Side-chain replacements in a minibinder against a DUF3299 protein

The target is a DUF3299 domain-containing protein from Alphaproteobacteria.

Target sequence: MNIRTSLGLAAFLLLAGPAVLAQTQGPLKPSESIWKPAPTPPGGVPWQVLESAQEDPRAAKTGAVKPLYPAAVKSLAGKKVKINGYMLPLGKGANQSHFVLLAYPPDCPFHLNPGPQQFIEVKVSSAIPMNYDVRTIEGTLELAGSDGGGVFYKISDGKEM

Starting binder sequence: EEEDEDEDEDPGGGDHFYYFARRYLRARREARHNPRARRNAYRLLRRAIRAFRRAARRARAAQ

Computed backbone of the complex, before any changes:
């Protein structure tokens, strides 16, 4: 497996390469937006994998939230993962030890209502400063849907890389 | 649309984000034992995100 630079180019081609984006030059539909989830860090987990979890439609009709995790997501349970995302702080102050990691920038006009597959509730061992940039978090992934809260994903023992 | 009040009825300007973030955390604890309360937690998270969005847009524009 030696296509390491090709993976990076594919992501950057969406931002820089005209051949991939030639059909997106006019006004974009929401599904054709240039707003992409935070890029995958080297050796990390793509948001495309995490976003593949779905809300159980039967539970959703009753107002409940229950995840359906595909095999690719289940294989990550309890493992140390590395994920890029945007911090939504959950407390006051410049430094945060408990926050939500969002897949998309918080000012993205198309992602103001993220689904539970598009964020991770994170606890880091040492508080990190809040900012609006992409953050790289490493920690233990928990598939939290069975113990509730309507959260699909939690990271414990996290740290910024 | 649901009965989620997406419109900003925030009581006080800049602290609305932390008001909704705190209520989200409380609702998260309740939702662990009551699946119906999970909808309320999501409503509060969405309000927190919308309130945070204004600050994020201002920060981006200042660059």
């Amino acid at each position: 497996m030696n296509i390491r630079t090709s993976l990076g180019l594919a992501a950057f081609l969406l931002l820089a390469g005209p051949a991939v984006l030639a059909q997106t030059q006019g006004p974009l539909k929401p599904s054709e937006s240039i707003w992409k989830p935070a890029p995958t860090p080297p050796g990390g987990v793509p948001w495309q994998v995490l976003e593949s979890a779905q809300e159980d439609p039967r539970a959703a009709k009753t107002g409940a939230v229950k995840p359906l995790y595909p095999a690719a997501v289940k294989s990550l349970a309890g493992k140390k993962v590395k994920i890029n995302g945007y911090m939504l702080p959950l407390g006051k102050g410049a430094n945060q030890s408990h926050f939500v990691l969002l897949a998309y920038p918080p000012d993205c006009p198309f992602h103001l209502n993220p689904g539970p597959q598009q964020f991770i509730e994170v606890k880091v061992s040492s508080a990190i400063p809040m900012n609006y940039d992409v953050r790289t978090i490493e920690g233990t992934l928990e598939l939290a849907g069975s113990d509730g809260g309507g959260v699909f994903y939690k990271i414990s023992d996290g740290k910024e890389m | 649309e649901e009965e989620d009040e997406d419109e900003d009825e925030d009581p006080g300007g800049g602290d609305h984000f932390y008001y909704f973030a705190r209520r989200y955390l409380r609702a998260r604890r309740e939702a662990r034992h009551n699946p119906r309360a999970r909808r309320n937690a999501y409503r509060l998270l969405r309000r927190a995100i919308r309130a945070f969005r204004r600050a994020a847009r201002r920060a981006r524009a200042a660059q």

All structures and binding effects described here are computed predictions, and none has been measured.

The variant p.Arg28Glu is favored by the calculation over the starting binder. In binder helix 2, Arg28 forms a salt bridge with target Glu121 and touches Gly149 and Val151, but lies near the positive Lys154. Glu28 gives up these contacts and faces a like charge in Glu121, so its own contacts do not explain the gain. The pose shifts, however: binder Tyr24 settles against Glu121, and binder Arg38 pairs with target Asp147 while approaching Lys154. The benefit may come from this rearrangement, and the variant becomes the current lead.

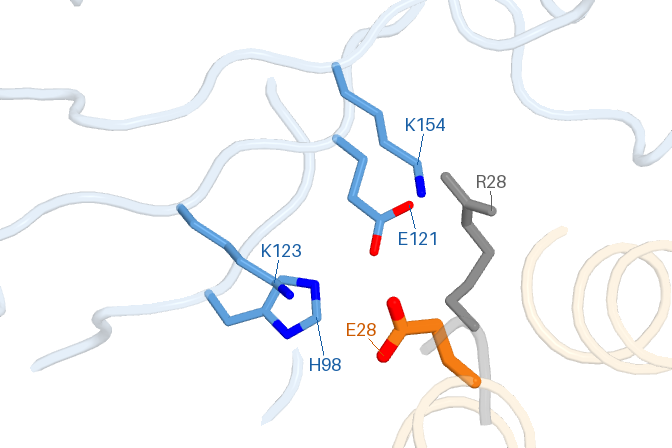
p.Arg28Glu, with the old side chain in gray, the new one in orange, and target Glu121, Lys123 and Lys154 in blue. Dashes in these pictures mark polar contacts in a single prediction; the discussion ignores those that don't recur across predictions.

With p.Ala21Gly/p.Phe52Lys, predicted affinity falls sharply. In the current lead, Ala21 rests against target Leu90, while Phe52 in helix 3 covers target Leu88, Pro89, Leu102, Pro106 and Tyr132. The variant cannot be placed reliably on the target. Glycine tends to loosen a helix and lysine brings charge to a nonpolar patch, so either could be responsible.

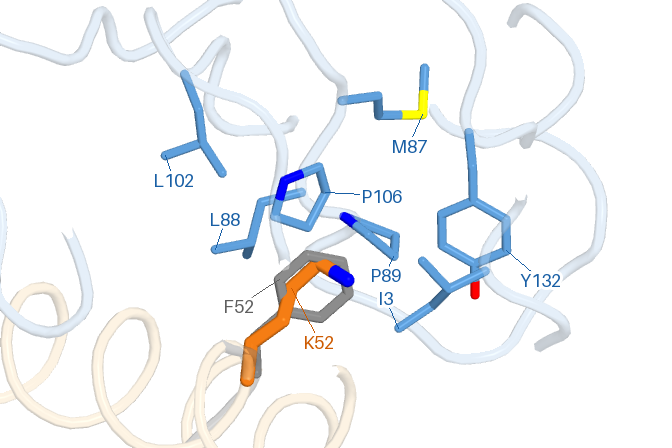
p.Phe52Lys with target Leu88, Pro89, Leu102, Pro106 and Tyr132.

The replacement p.Arg60Ala leaves predicted affinity about the same. Near the end of binder helix 3, Arg60 forms a salt bridge with target Asp107, which alanine only touches. The bridge seems to contribute little, as is common for exposed ion pairs, and the current lead stays.

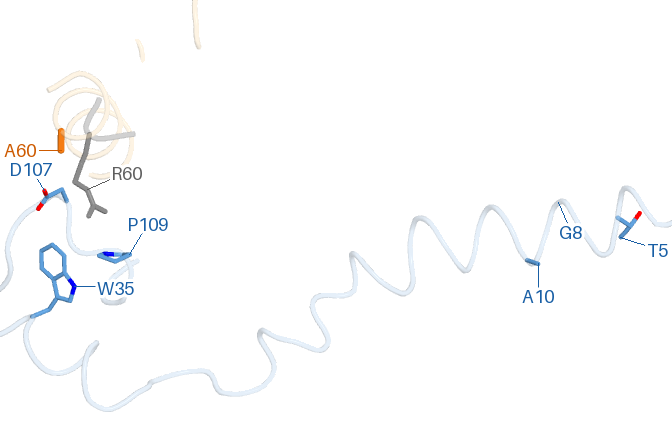
p.Arg60Ala with target Asp107 and Pro109.

The calculation strongly disfavors p.Phe52Leu/p.Arg53His. Leu52 keeps target Leu88, Pro106 and Tyr132 but no longer reaches Pro89 or Leu102. His53 stays near target Pro106 and Leu112, without the hydrogen bonds that arginine makes to the backbone of that loop. The pose also shifts, breaking the bridge from binder Arg38 to target Asp147. This variant alone cannot tell us which replacement costs more.

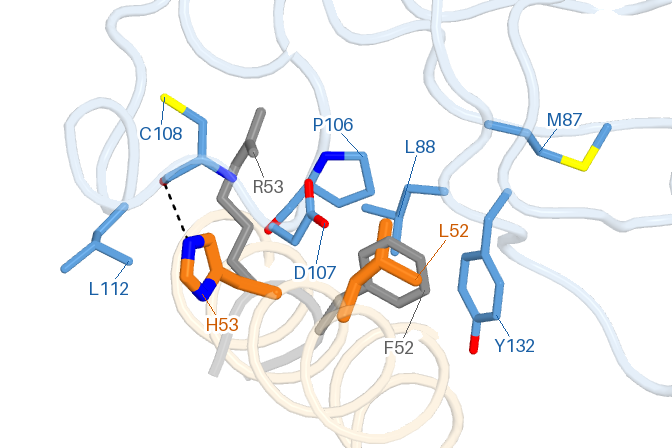
p.Phe52Leu/p.Arg53His with target Leu88, Pro106, Asp107, Leu112 and Tyr132.

For p.Arg60Asn, predicted affinity is essentially unchanged. Asparagine exchanges the salt bridge with target Asp107 for a hydrogen bond. Like the alanine result, this suggests that binder position 60 needs no charge. The current lead keeps its arginine.

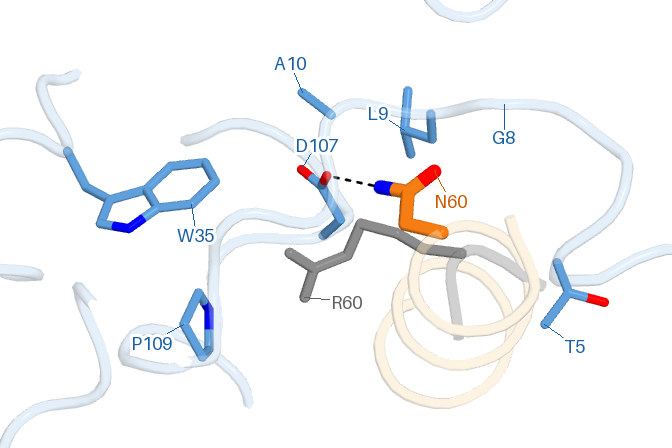
p.Arg60Asn with target Asp107 and Pro109.

Predicted affinity drops steeply with p.Tyr18Pro/p.Ile49Lys. Tyr18 in binder helix 2 lies against target Gly91 and Lys92, and Ile49 in helix 3 sits among target Leu88, Pro114 and Phe119. No trustworthy complex emerges for the variant. Proline can disturb a helix, and burying lysine among nonpolar groups is costly, but the two effects are not separated here.

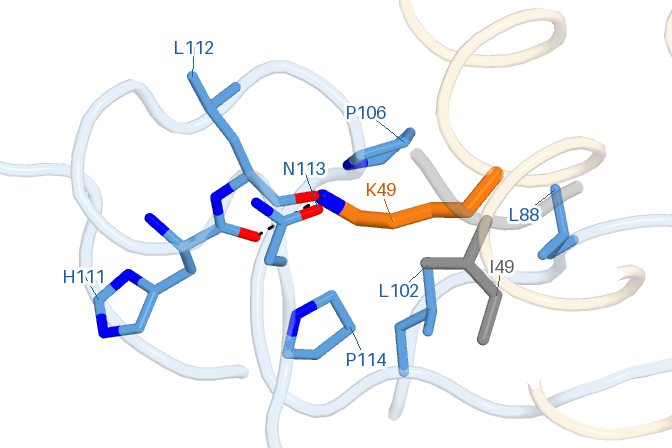
p.Ile49Lys with target Leu88, Leu102 and Pro114.

The variant p.Arg38Tyr/p.Arg43Thr is heavily disfavored by the calculation. Both positions are in binder helix 3, where Arg38 pairs with target Asp147 and Arg43 only grazes target Gly63. Losing the salt bridge is a plausible cause, but the variant's placement is too uncertain to check this.

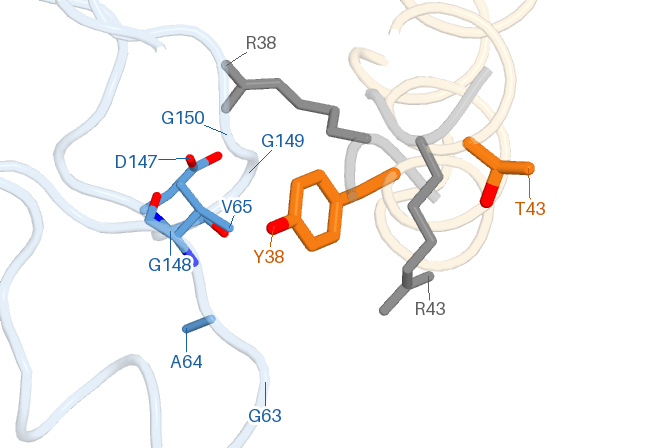
p.Arg38Tyr/p.Arg43Thr with target Gly63, Val65, Asp147 and Gly149.

The calculation is indifferent to p.Gly12Phe. This position lies in a binder loop, and neither residue makes lasting contact with the target. The added ring apparently finds nothing to cover, and it is not retained.

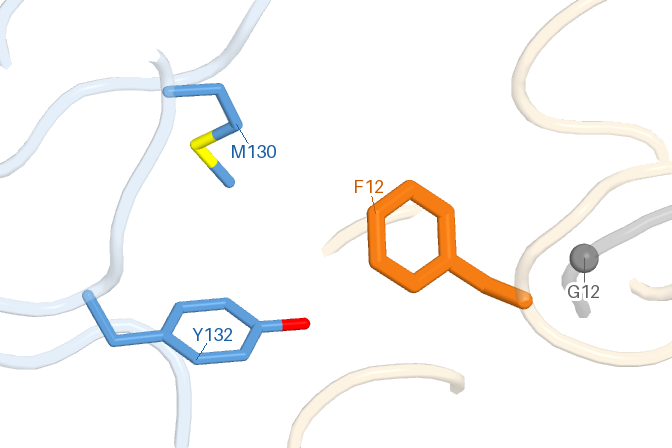
p.Gly12Phe with target Met130 and Tyr132.

With p.Leu25Asn/p.Leu45Asn comes a large fall in predicted affinity. Leu25 in binder helix 2 contacts target Leu90 and His98, and Leu45 in helix 3 contacts target Phe119. The variant has no dependable binding pose. Asparagine is polar and a poor helix former, so the pair may weaken both the hydrophobic interface and the binder's fold.

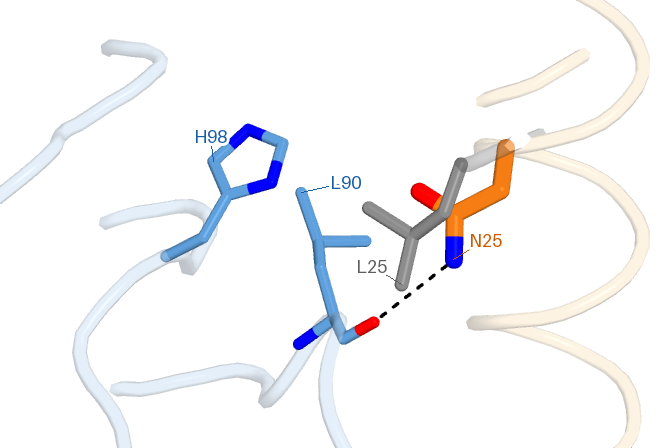
p.Leu25Asn with target Leu90 and His98.

Predicted affinity rises with p.Arg53Gly/p.Ala56Glu. Binder Arg53 hydrogen bonds to the backbone of target Tyr104, Pro105, Pro106 and His111, whereas Gly53 merely brushes that loop. One helical turn along, Ala56 touches target Pro106 and Asp107, while Glu56 lies against Tyr132 and hydrogen bonds to it. That bond may help, as may removing a bulky side chain, but neither replacement is tested alone. Both enter the current lead.

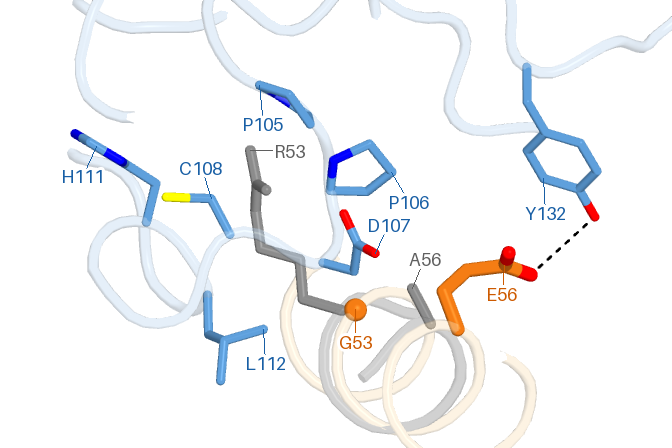
p.Arg53Gly/p.Ala56Glu with target Pro106, Asp107, His111, Leu112 and Tyr132.

The pair p.Arg38Asn/p.Arg50Trp is strongly disfavored by the calculation. Asn38 trades the salt bridge with target Asp147 for hydrogen bonds to the backbone of Val65 and Gly148. Trp50 makes a firmer contact with target Leu112 than arginine does, and binder Glu56 ends up near the like charge of target Asp107. New contacts evidently need not mean a better design. Both variants lacking Arg38 fare badly, which hints that its charge matters, though each has a second replacement.

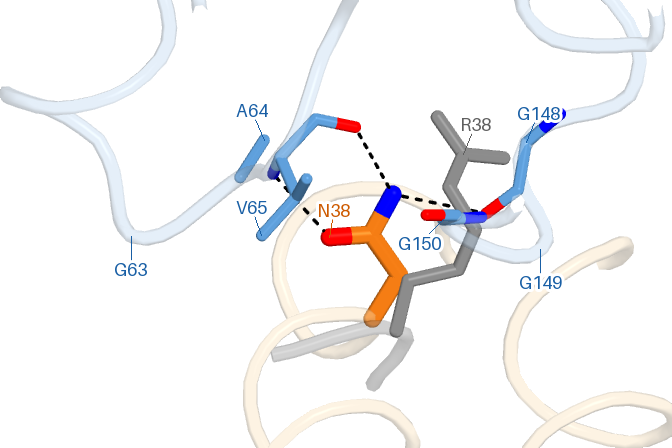
p.Arg38Asn with target Ala64, Val65, Gly148, Gly149 and Gly150.

For p.Tyr42Asn/p.Phe52Asn, predicted affinity falls a long way. Binder Tyr42 covers target Val65, Gly150 and Val151, and binder Phe52 covers target Leu88, Pro89 and Pro106. With small amides in place of both rings, the calculation finds no convincing pose, probably because too much nonpolar contact is gone.

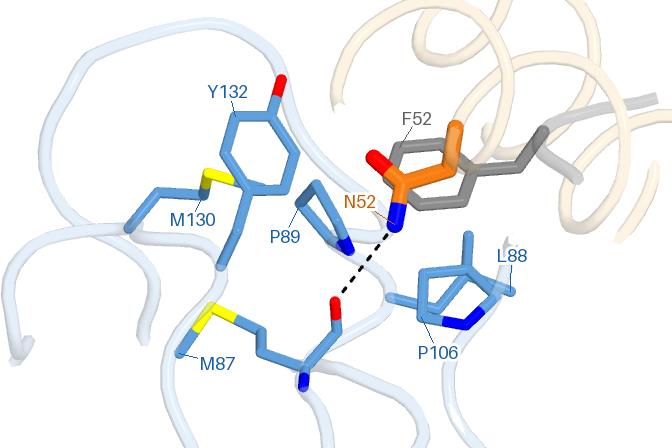
p.Phe52Asn with target Leu88, Pro89 and Pro106.

The calculation favors p.Tyr18Pro/p.Ala55Met. Pro18 gives up the tyrosine's contacts with target Gly91 and Lys92, and binder position 55 has no persistent target contact before or after. The contacts therefore do not explain the gain, which could arise within the binder. Both replacements join the current lead. Since proline is tolerated here, Lys49 becomes the likelier cause of the loss in p.Tyr18Pro/p.Ile49Lys.

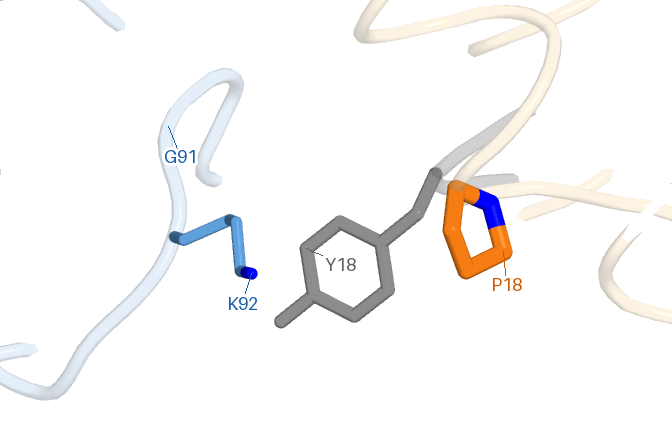
p.Tyr18Pro with target Gly91 and Lys92.

On its own, p.Phe52Leu lowers predicted affinity greatly. Leucine keeps target Leu88 and Pro106 and picks up Tyr132, but loses Pro89. Farther away, binder Arg46 loses its hydrogen bond to target Asn113. Hydrophobicity alone seems insufficient at position 52, where a broad, flat ring may fit the proline-lined surface better than a branched chain.

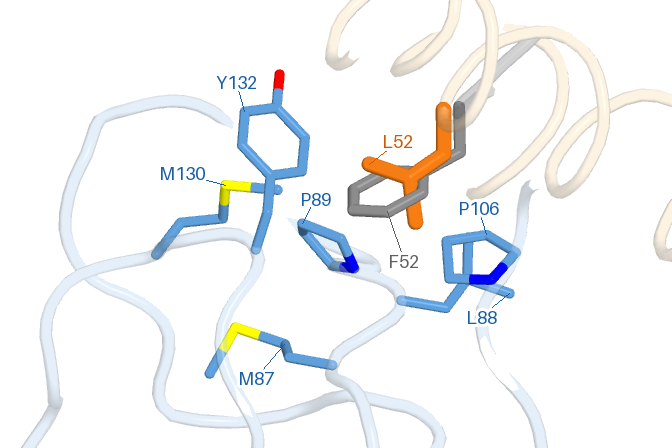
p.Phe52Leu with target Leu88, Pro89, Pro106 and Tyr132.

The replacement p.His33Tyr makes no appreciable difference to predicted affinity. Neither side chain at this binder loop position engages the target consistently, and the current lead keeps histidine.

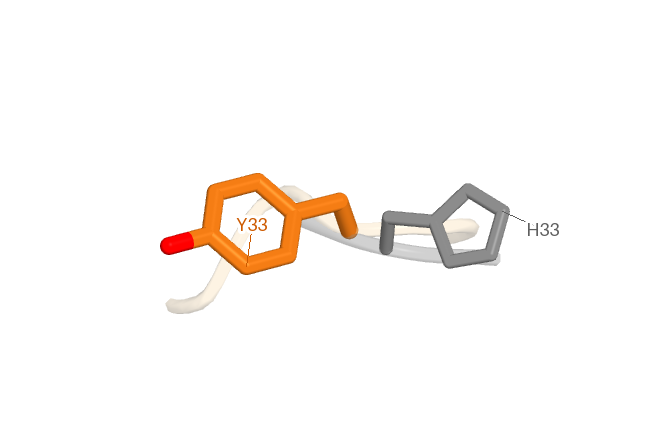
p.His33Tyr, with no target residue near enough to show.

Predicted affinity falls markedly with p.Glu28Leu/p.Tyr42Phe. In the current lead, Glu28 forms a salt bridge with target Lys123, despite the nearby Glu121. Leu28 touches target Val151 instead, while Phe42 leaves Val151 and reaches Pro116 and Phe119. The pose shifts, separating binder Tyr24 from Glu121 and binder Arg38 from Asp147. These polar contacts may hold the preferred orientation, although either replacement could be what upsets it.

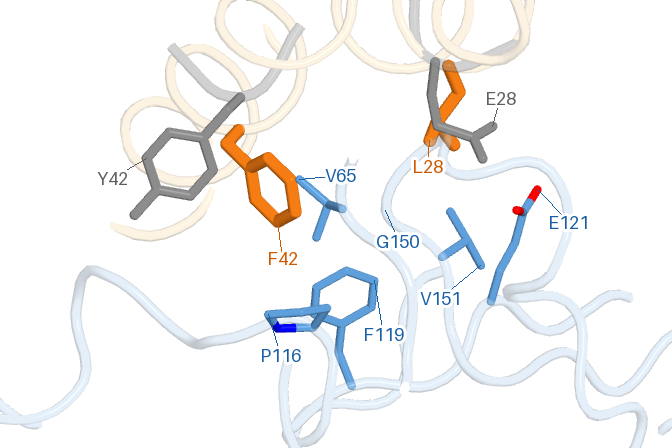
p.Glu28Leu/p.Tyr42Phe with target Val65, Pro116, Phe119, Glu121 and Val151.

The variant p.Pro18Val/p.Phe52Leu is disfavored by the calculation, and by a wide margin. Val18 only skims target Gly91 and Lys92, and Leu52 again misses target Pro89. In the shifted pose, binder Tyr24 loses its hydrogen bond to target Glu121. Leu52 causes a large loss by itself, so little can be concluded about valine.

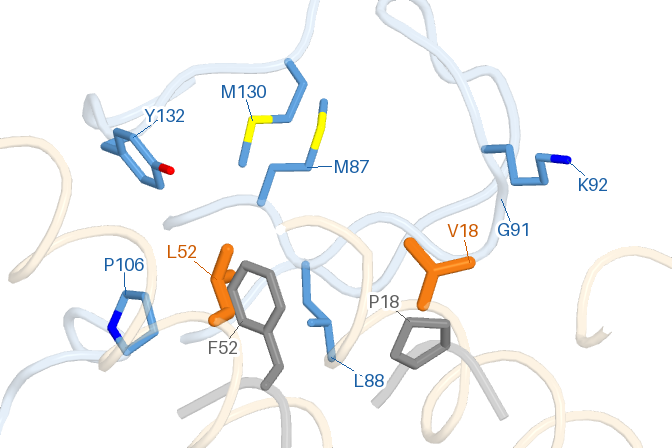
p.Pro18Val/p.Phe52Leu with target Leu88, Gly91, Lys92, Pro106 and Tyr132.

With p.Tyr24Phe/p.His33Tyr, predicted affinity is much lower. Phe24 still touches target Leu90, but without a hydroxyl it cannot hydrogen bond to Glu121. Binder Arg39 also loses hold of target Gly63 and Ala64. Tyr33 remains away from the target and is neutral alone in this same lead, so the loss points to the Tyr24 hydroxyl.

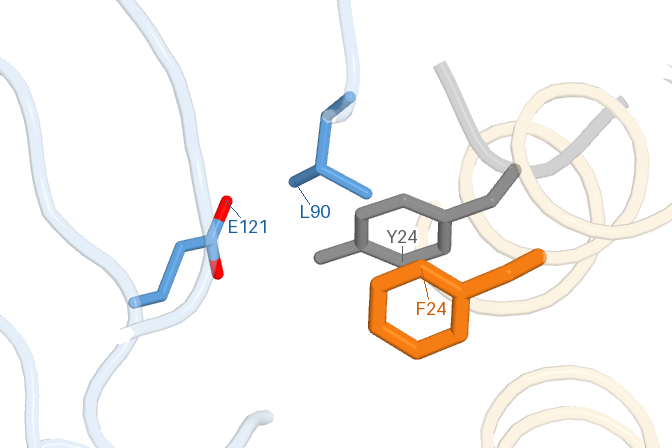
p.Tyr24Phe with target Leu90 and Glu121.

Predicted affinity holds roughly steady with p.Gly14Met. This binder loop position makes no sustained target contact with either residue. The hydrogen bond from binder Arg39 to the backbone of target Gly63 disappears at little apparent cost, and the current lead stands.

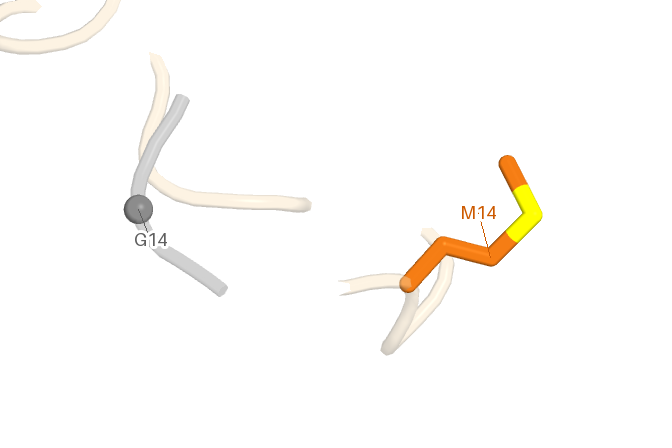
p.Gly14Met, with no target residue within drawing range.

The best design overall is p.Tyr18Pro/p.Arg28Glu/p.Arg53Gly/p.Ala55Met/p.Ala56Glu. Its predicted affinity is far above that of the starting binder, and its interface is modelled with confidence.

Final binder sequence: EEEDEDEDEDPGGGDHFPYFARRYLRAEREARHNPRARRNAYRLLRRAIRAFGRMERRARAAQ

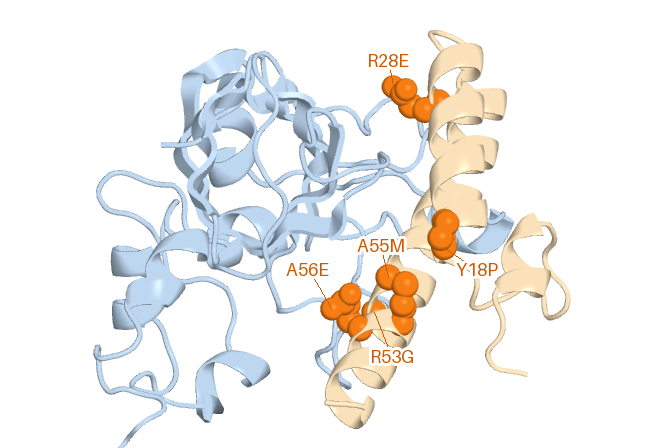
The whole final complex, with the target in pale blue, the binder in pale orange, and side chains that differ from the start as orange spheres.

The predictions favor a binder that covers the target's nonpolar strand residues and neighboring prolines with hydrophobic side chains. The clearest preference is for phenylalanine at binder position 52, over target Leu88, Pro89 and Pro106. Binder Ala21, Leu25, Tyr42, Leu45 and Ile49 extend this cover across target Leu90, Val65, Val151 and Phe119, though their support comes only from paired replacements.

Around that core, the predictions favor tyrosine at binder position 24 to hydrogen bond with target Glu121, and glutamate over arginine at 28, near target Lys123. Less certainly, they favor arginine at 38 facing target Asp147, and glycine at 53 together with glutamate at 56 beside target Tyr132. Pro18 and Met55 are favored as a pair for no evident interface reason, while positions 12, 14, 33 and 60 tolerate the replacements tried. The changes to avoid, by these predictions, are putting charged or small polar side chains into the hydrophobic contacts, exchanging the Phe52 ring for leucine, and removing the Tyr24 hydroxyl.